# Tuning a minibinder against a DUF882 protein

The target is a DUF882 domain-containing protein from Oscillospiraceae, and the sequence used here may be just one domain of it. The site takes in the target's N-terminus, an aspartate-rich loop with a neighbouring strand, and helical stretches bearing both hydrophobic and polar side chains.

Target sequence: MDVKVYSLAADGDKYLTPHFQVKEFRCRDGSDVVLIHEQLPWDLESIRYQASQEHGKGKEIPLIINSGYRTVAYNSTLKNASKHSQHLYGYAADIHMPGVSIKDLKRYARNVSPNHGGVGVYGSFLHFDKRETKADWTG

The binder is a 63-residue minibinder with three helices.

Starting binder: MSFDDLTDEEKDEIYDYVVNTVLTPEERKEFEEMERTGKIPKSIDRIQLAFVREMIKMVRAKQ

Folding the sequences together gives this model.
């Protein structure tokens, strides 16, 4: 099983990886249900590490998840969101890192996932997902 | 479980089945109001678990 189901109330503070807790992937609607692809937090760790090495000047830079899991209900309220969005299945995170360009984030994402996954460049964040196919876009 | 195994048509089928058959009338009203207005349903957790359960059932049926 490549996706796990979590409870925000029961699991929210649980660390999936050294730097990412379940609650960071929560839907903004306050739902207790959180779906997270098992590999997604580890790929974000790799992106965080790469950026910190290049830009951190000896310090680690936090990776901020702007949007992770979305419920069907919440996704339907968002203008221009796909009804088949990878966020609905726990495969996706929209991310940014202070002081790191979105172009650099895309490069790090493709270093960790060169032949698979969706990578979308937006003005203030990078979309990254675990889909089987390779997809690149700008938004 | 891999949700990539679901086609867009199967995802639409799950959506329609949950909204029209699985949700109670009150839950459906809340869900439809949220779609129109953005108001978060009081029953959001129950509604979302219904979607998750039906998606899992369909993935397992394809194995």
């Amino acid at each position: 099983m490549d996706v796990k189901v979590y409870s925000l109330a029961a699991d929210g503070d649980k660390y999936l990886t050294p730097h990412f807790q379940v609650k960071e992937f929560r839907c903004r609607d306050g739902s207790d249900v959180v779906l997270i692809h098992e590999q997604l937090p580890w790929d974000l760790e790799s992106i965080r590490y790469q950026a910190s090495q290049e830009h951190g000047k000896g310090k680690e830079i936090p990776l901020i998840i702007n949007s992770g899991y979305r419920t069907v209900a919440y996704n339907s309220t968002l203008k221009n969101a796909s009804k088949h969005s990878q966020h609905l299945y726990g495969y996706a995170a929209d991310i940014h890192m202070p002081g790191v360009s979105i172009k650099d984030l895309k490069r790090y994402a493709r270093n960790v996932s060169p032949n698979h996954g969706g990578v979308g460049v937006y003005g203030s964040f990078l979309h990254f997902d675990k889909r089987e196919t390779k997809a690149d876009w700008t938004g | 479980m891999s949700f990539d195994d679901l086609t867009d048509e199967e995802k639409d089928e799950i959506y329609d089945y949950v909204v029209n058959t699985v949700l109670t009338p009150e839950e459906r009203k809340e869900f439809e109001e949220m779609e129109r207005t953005g108001k978060i349903p009081k029953s959001i957790d129950r509604i979302q678990l219904a979607f998750v359960r039906e998606m899992i059932k369909m993935v397992r049926a394809k194995q």

Every structure and outcome here comes from computation, and none is measured in an assay. Each design makes one replacement in the reference, the best binder so far, and is compared with it.

## 1. D45R

D45, on the binder's third helix, lies against the target's S31 and D32, hydrogen bonding to the serine and to the backbone of D32. How does D45R alter the way the binder recognises the target?

Predicted recognition worsens sharply. The binder can no longer be placed on the target with confidence, so there are no new contacts to read. Arginine might seem a natural partner for the target's D32, but it probably cannot replace the short hydrogen-bond acceptor. D45 stays.

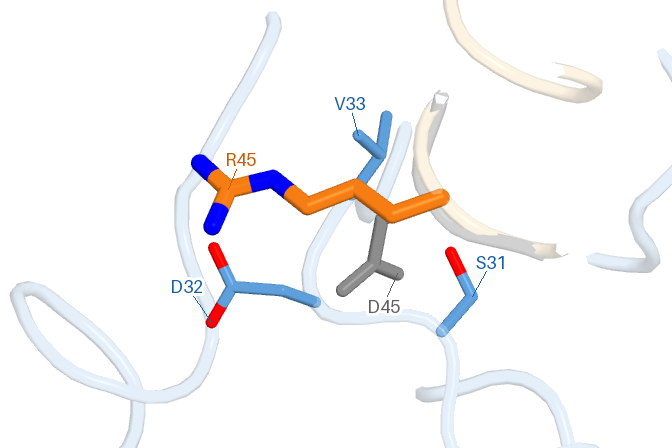
D45R in the binder near the target's S31, D32 and V33, with the old side chain gray, the new one orange and target residues blue. Only one of the repeated predictions is pictured each time, with dashes for its possible hydrogen bonds; the discussion ignores those that don't recur across predictions.

## 2. V52R

Further along that helix, the binder's V52 rests on the target's L35. Can you tell whether V52R affects how the binder binds?

It seems to: predicted binding weakens greatly, and no reliable arrangement of the complex emerges. A long, charged side chain is presumably hard to accommodate where a small hydrophobic one meets leucine. The reference keeps valine.

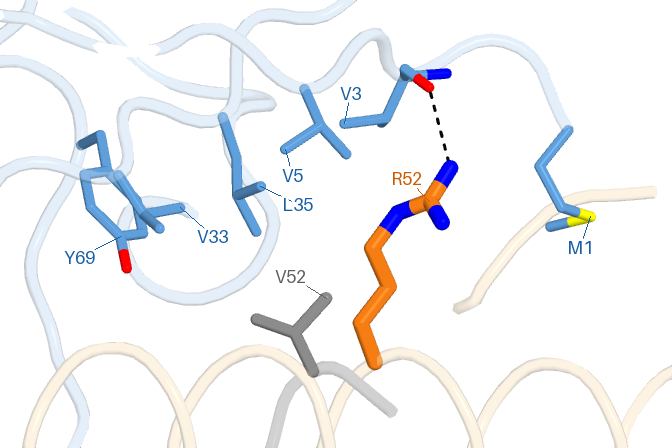
The binder's V52R, with target residues including V33, L35 and Y69.

## 3. Q48E

The binder's Q48, also on the third helix, touches the target's V33, Y69 and T71, and hydrogen bonds to Y69 and the backbone of V72. How is binding affected by Q48E?

Very positively, in the prediction. Glutamate keeps the same partners, so the contacts alone do not explain the gain. One possibility is that its carboxylate accepts hydrogen bonds from a tyrosine hydroxyl and a backbone NH more strongly than glutamine's neutral amide does. Q48E becomes part of the reference.

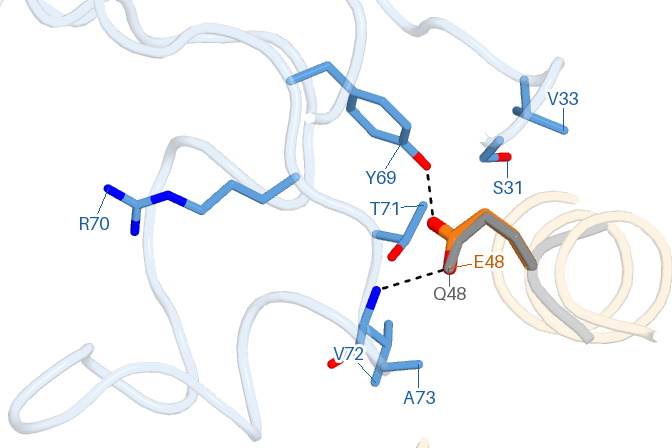
The binder's Q48E, with target residues including V33, Y69, T71 and V72.

## 4. I44L

I44, on the binder's third helix, sits against the target's D29. Is it true that I44L would leave binding unaffected?

No, binding is predicted to drop. Leucine touches both D29 and S31 of the target, and the binder's M1 gains contacts with the target's M1 and D2. These additions give no clear reason for the loss, and they show that more contacts need not make a better design. The reference retains isoleucine.

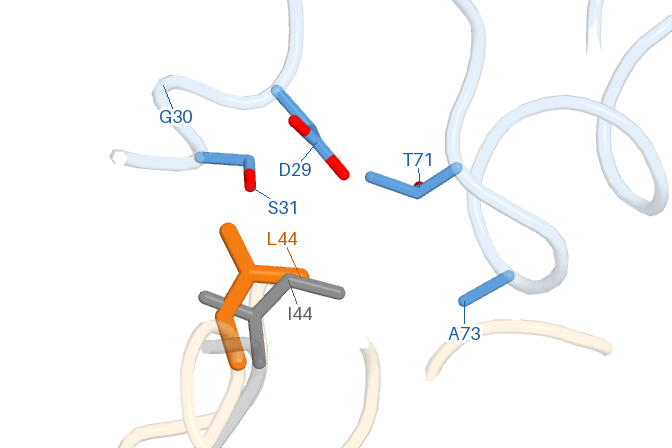
The binder's I44L, with target residues including D29, G30 and S31.

## 5. M55W

The binder's M55, on the third helix, leans on the target's Y89. How does M55W alter recognition of the target?

Modelled recognition improves greatly. Tryptophan keeps the contact with Y89 and also reaches the target's V72 and L88, while the binder's M1 picks up contacts with the target's M1 and D2. The broad indole ring likely covers a hydrophobic patch that slender methionine only partly reaches. The reference now carries Q48E/M55W.

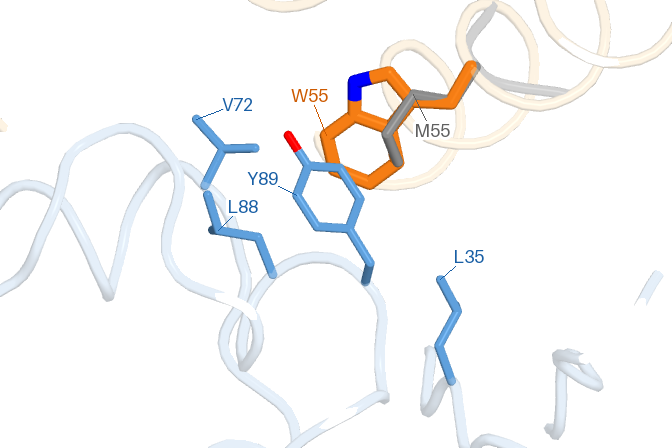
The binder's M55W, with the target's L35, V72, L88 and Y89.

## 6. I44L

In the reference containing W55, the binder's I44 lies against the target's S31. Does I44L affect binding in this setting?

It seems to: predicted binding improves. Leucine touches the target's D29 and S31, as in design 4. Elsewhere, the binder's S2 gains a hydrogen bond to the target's D2, and the binder's D4 gains close contact and a backbone hydrogen bond with the target's Y91.

The same replacement thus has opposite outcomes with and without W55. Perhaps tryptophan seats the helix a little differently, in a way that suits leucine's shape. The reference becomes I44L/Q48E/M55W.

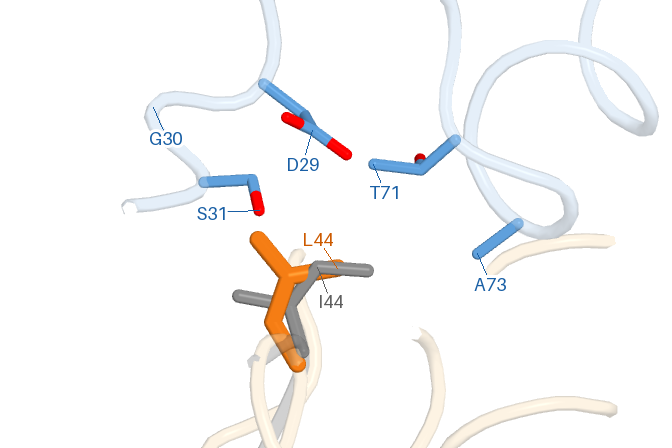
I44L in the binder carrying W55, with target residues including D29, G30 and S31.

## 7. V59F

Near the end of the third helix, the binder's V59 touches the target's M1. What does V59F do to binding?

It lowers predicted binding. Phenylalanine still touches only the target's M1, while the binder's S2 loses its bond to the target's D2 and its D4 loses hold of the target's Y91. The larger ring may disturb the way the two N-termini meet. V59 remains.

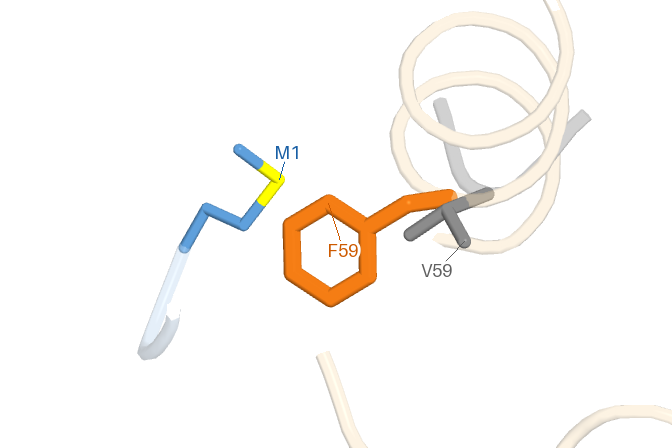
The binder's V59F, with the target's M1.

## 8. D4E

D4, in the binder's opening loop, touches the target's Y91 and R131. It has a backbone hydrogen bond with Y91 and also bonds to the backbone of the target's E132. Would D4E leave binding unaffected?

Yes, essentially, according to the prediction. Glutamate gains a hydrogen bond to the target's Q86 and keeps the one to E132, but loses the one with Y91 and brings its charge near that of E132. These gains and losses may cancel. The reference keeps D4.

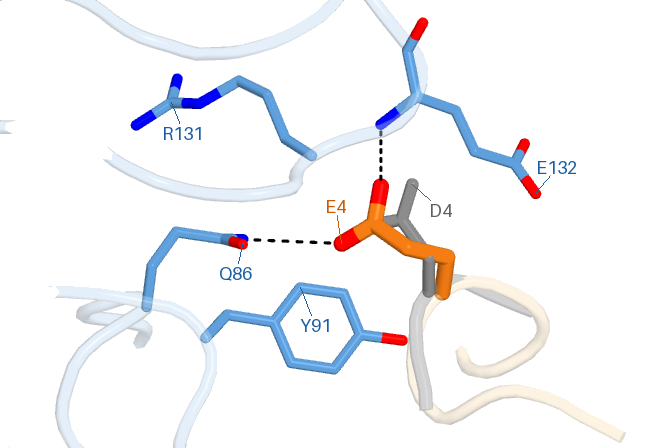
The binder's D4E, with the target's Q86, Y91, R131 and E132.

## 9. E35S

On the binder's second helix, E35 rests against the target's S76. How does E35S change the way the target is recognised?

Computed recognition is about the same. The new serine hydrogen bonds to the target's S76, suggesting that a small polar group serves as well here as a long acidic one. With no clear gain, E35 stays.

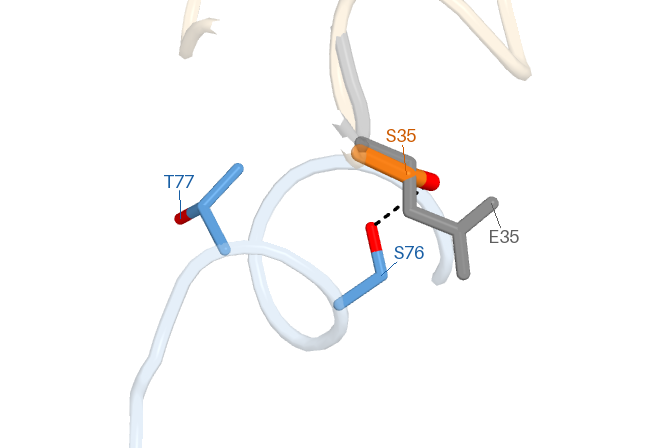
The binder's E35S, with the target's S76 and T77.

## 10. D45W

The binder's D45 hydrogen bonds to the target's S31 and the backbone of D32, while sitting close to the negative charge of D32. Can you tell whether D45W affects binding?

It appears to: predicted binding weakens severely. Tryptophan loses both bonds and only grazes the target's V33, and the binder's D4 loses its backbone bond with the target's Y91. As with arginine, removing the like charge apparently cannot make up for giving up aspartate's hydrogen bonds. The replacement is dropped.

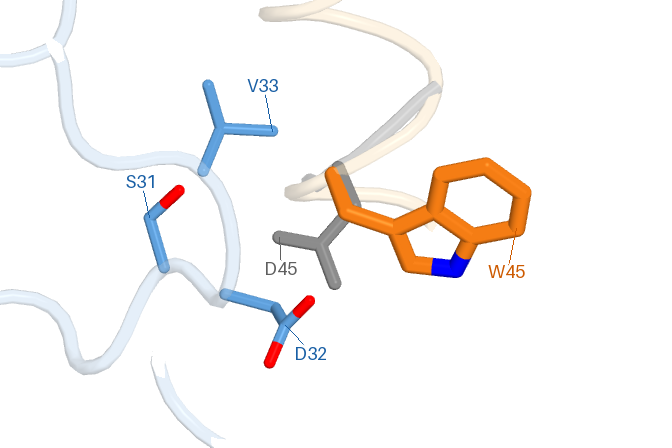
The binder's D45W, with the target's S31, D32 and V33.

## 11. E35I

Back on the second helix, the binder's E35 has the target's S76 as its only partner. How is binding affected by E35I?

Negatively, in the model. Isoleucine still touches S76, so no lost contact accounts for the result. Since glutamate and serine fare alike, the position probably prefers a polar side chain to a branched hydrophobic one beside the target's hydroxyl. Glutamate is retained.

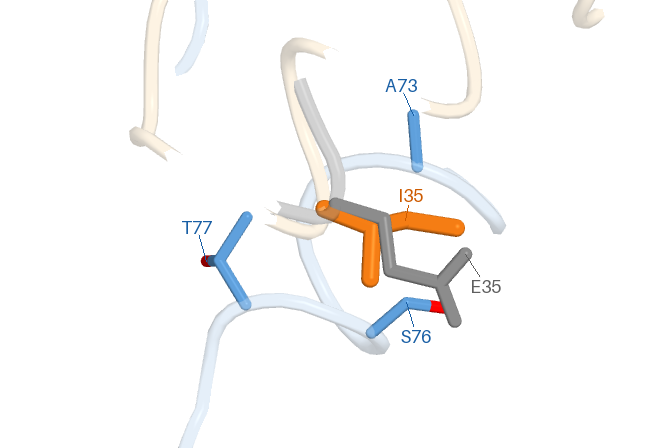
The binder's E35I, with the target's A73, S76 and T77.

## 12. D8N

D8, on the binder's first helix, lies against the target's H84 and has a backbone hydrogen bond with it. Is it true that D8N would leave binding unaffected?

Yes, predicted binding is essentially unchanged. Asparagine keeps both interactions. A backbone bond and a similar shape seem to be enough, with the charge contributing little. The reference keeps D8.

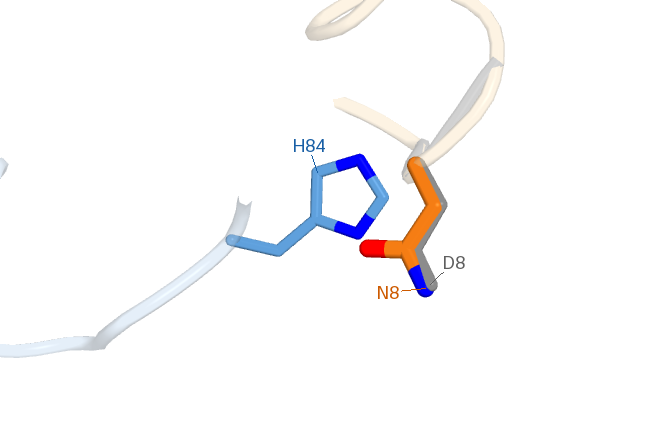
The binder's D8N, with the target's H84.

## 13. Y15I

The binder's Y15 extends from the first helix onto the target's V72. How does Y15I alter recognition?

Predicted recognition becomes much worse. Isoleucine loses V72 and merely brushes the target's K83. The binder's D12 gains a close contact with K83, but its D4 comes away from the target's Y91. Hydrophobicity alone seems insufficient without the reach of the aromatic ring. Y15 stays.

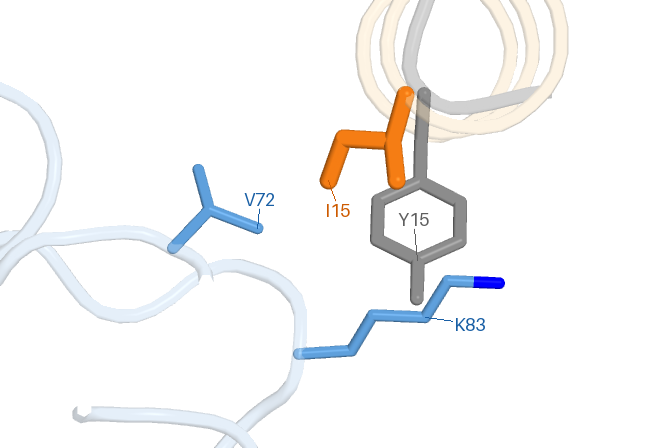
The binder's Y15I, with the target's V72 and K83.

## 14. I40V

In the loop before the third helix, the binder's I40 touches the target's D29. Does I40V affect how the binder binds?

It doesn't appear to in the prediction. Valine, one carbon smaller, keeps only a faint contact with D29. This meeting of a hydrophobic side chain and an acidic one probably contributes little. The reference keeps isoleucine.

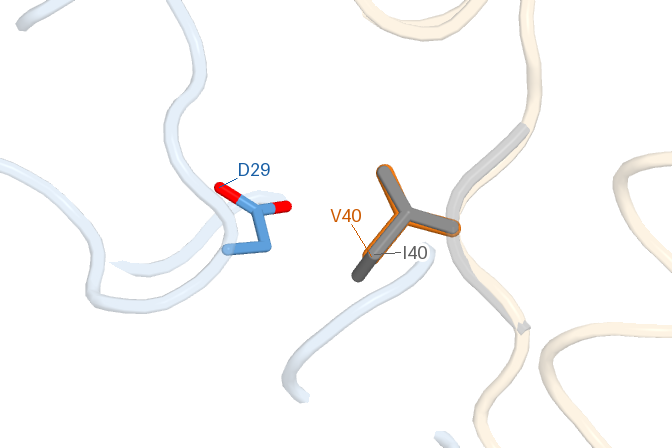
The binder's I40V, with the target's D29.

## 15. D45E

The binder's D45 bridges the target's S31 and the backbone of D32 with hydrogen bonds. What happens to binding with D45E, which keeps the charge and adds one carbon?

Predicted binding falls. Glutamate keeps the bond to the D32 backbone and touches the target's D32 and V33, but loses S31. The binder's D4 also loses its backbone bond with the target's Y91. The loss is milder than with arginine or tryptophan, which suggests that a carboxylate helps but needs aspartate's length to make both bonds. D45 remains.

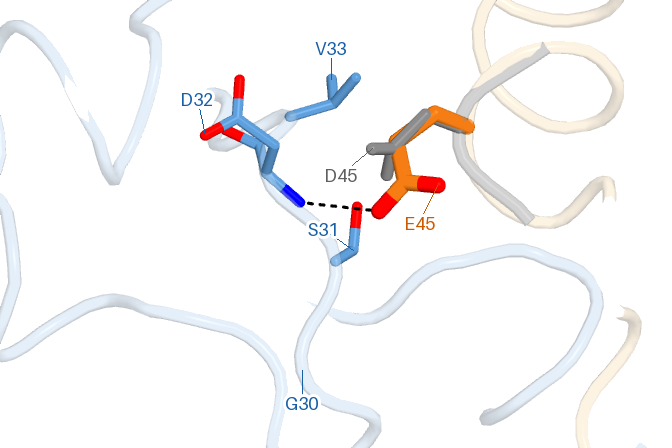
The binder's D45E, with the target's G30, S31, D32 and V33.

## 16. F3W

F3, in the binder's opening loop, nestles among the target's M1, V3, Y89 and Y91, with a backbone hydrogen bond to Y91. Would F3W leave binding unaffected?

No, binding is expected to drop steeply. Tryptophan keeps both tyrosines and the backbone bond but loses the target's M1 and V3, and the binder's neighbouring D4 loses its contacts with Y91. The larger ring probably cannot sit where phenylalanine does, and shifts the loop. F3 is kept.

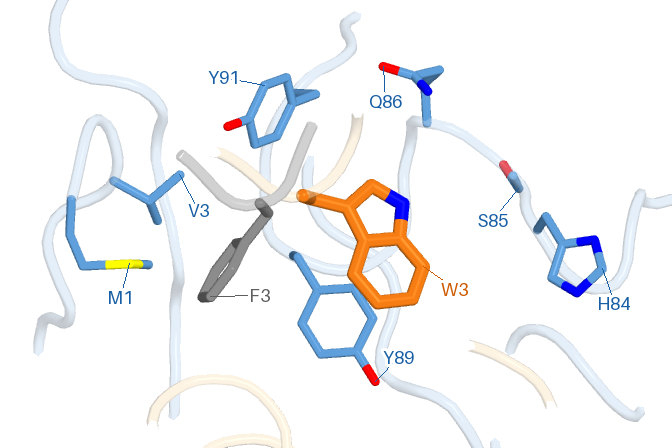
The binder's F3W, with target residues including M1, V3, Y89 and Y91.

## 17. L44R

The binder's L44 lies across the target's D29 and S31. How does L44R alter the way the binder recognises the target?

Modelled recognition worsens. Arginine touches the target's D29, G30 and S31 and hydrogen bonds to the backbones of D29 and G30, but forms no salt bridge. The binder's S2 loses its bond to the target's D2. The new bonds may not repay the cost of ordering a long, charged side chain and stripping away its water. L44 stays.

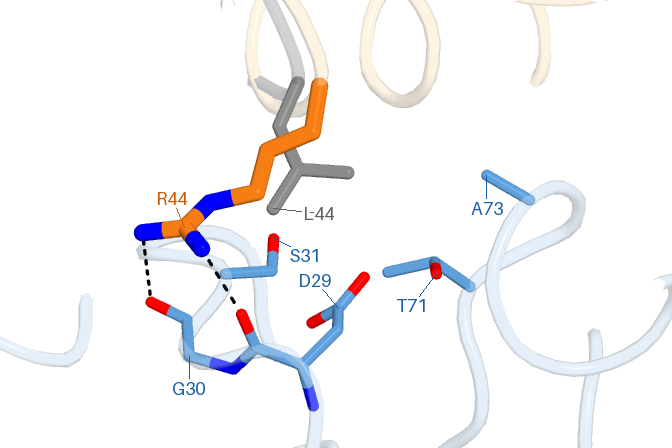
The binder's L44R, with target residues including D29, G30 and S31.

## 18. F51M

F51, on the binder's third helix, presses on the target's V72. Can you tell whether F51M affects binding?

It seems to: computed binding weakens greatly. Methionine still touches V72, but the binder's S2 and D4 lose their interactions with the target's D2 and Y91, respectively. The local contacts do not explain so large a loss. A rigid ring may support the binder's shape or seating better than a flexible chain. The reference keeps F51.

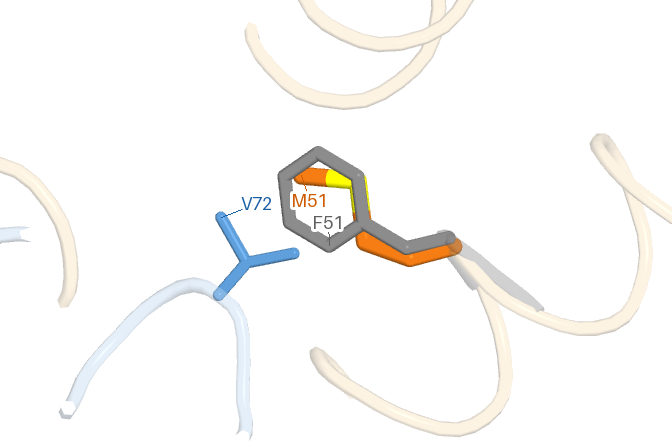
The binder's F51M, with the target's V72.

## 19. F31L

From the second helix, the binder's F31 touches the target's V72 and A73. How is binding affected by F31L?

It isn't, really, as far as the prediction goes. Leucine keeps A73 and lets go of V72. The binder's Y15, F51 and W55 may already cover that valine well enough. With no clear advantage, the replacement is not carried forward.

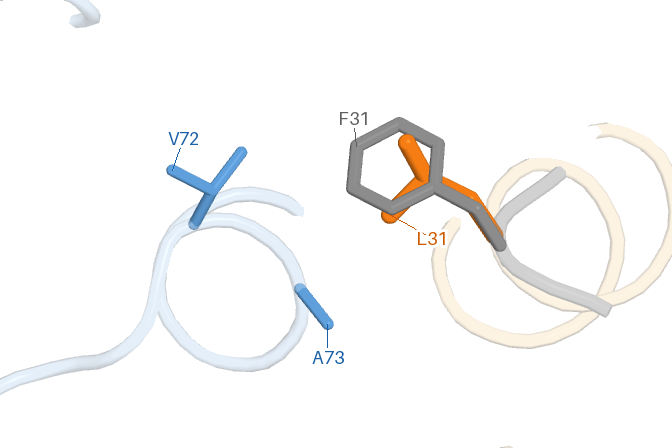
The binder's F31L, with the target's V72 and A73.

## The resulting binder

The best design is I44L/Q48E/M55W. It is predicted to bind far better than the starting binder, and its interface is modelled with confidence.

Final binder: MSFDDLTDEEKDEIYDYVVNTVLTPEERKEFEEMERTGKIPKSLDRIELAFVREWIKMVRAKQ

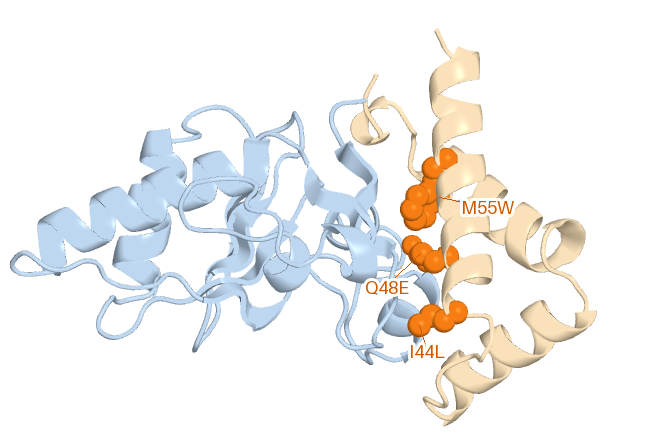
The whole final complex, with the target pale blue, the binder pale orange and the side chains that differ from the start as orange spheres.

## What this target wants from a binder

The predictions favor aromatic cover around the target's V72, L88 and Y89, supplied by the binder's Y15, F51 and W55. They also favor phenylalanine at binder position 3, among the target's M1, V3, Y89 and Y91, and valine at positions 52 and 59. Ring size has to suit the spot: tryptophan is preferred at 55 but disfavored at 3.

Two acidic binder residues appear to anchor the polar side of the interface. The predictions favor glutamate at 48, bonding to the target's Y69 and V72 backbone, and the shorter aspartate at 45, bonding to the target's S31 and D32 backbone. Leucine is preferred at binder position 44, though only once W55 is present.

The binder's positions 4, 8, 31 and 40 each tolerate the conservative replacement tried, and 35 accepts either glutamate or serine. The predictions argue against arginine at 44, 45 or 52, longer or bulkier side chains at 45, isoleucine at 35, phenylalanine at 59, and giving up the rings at 15 or 51.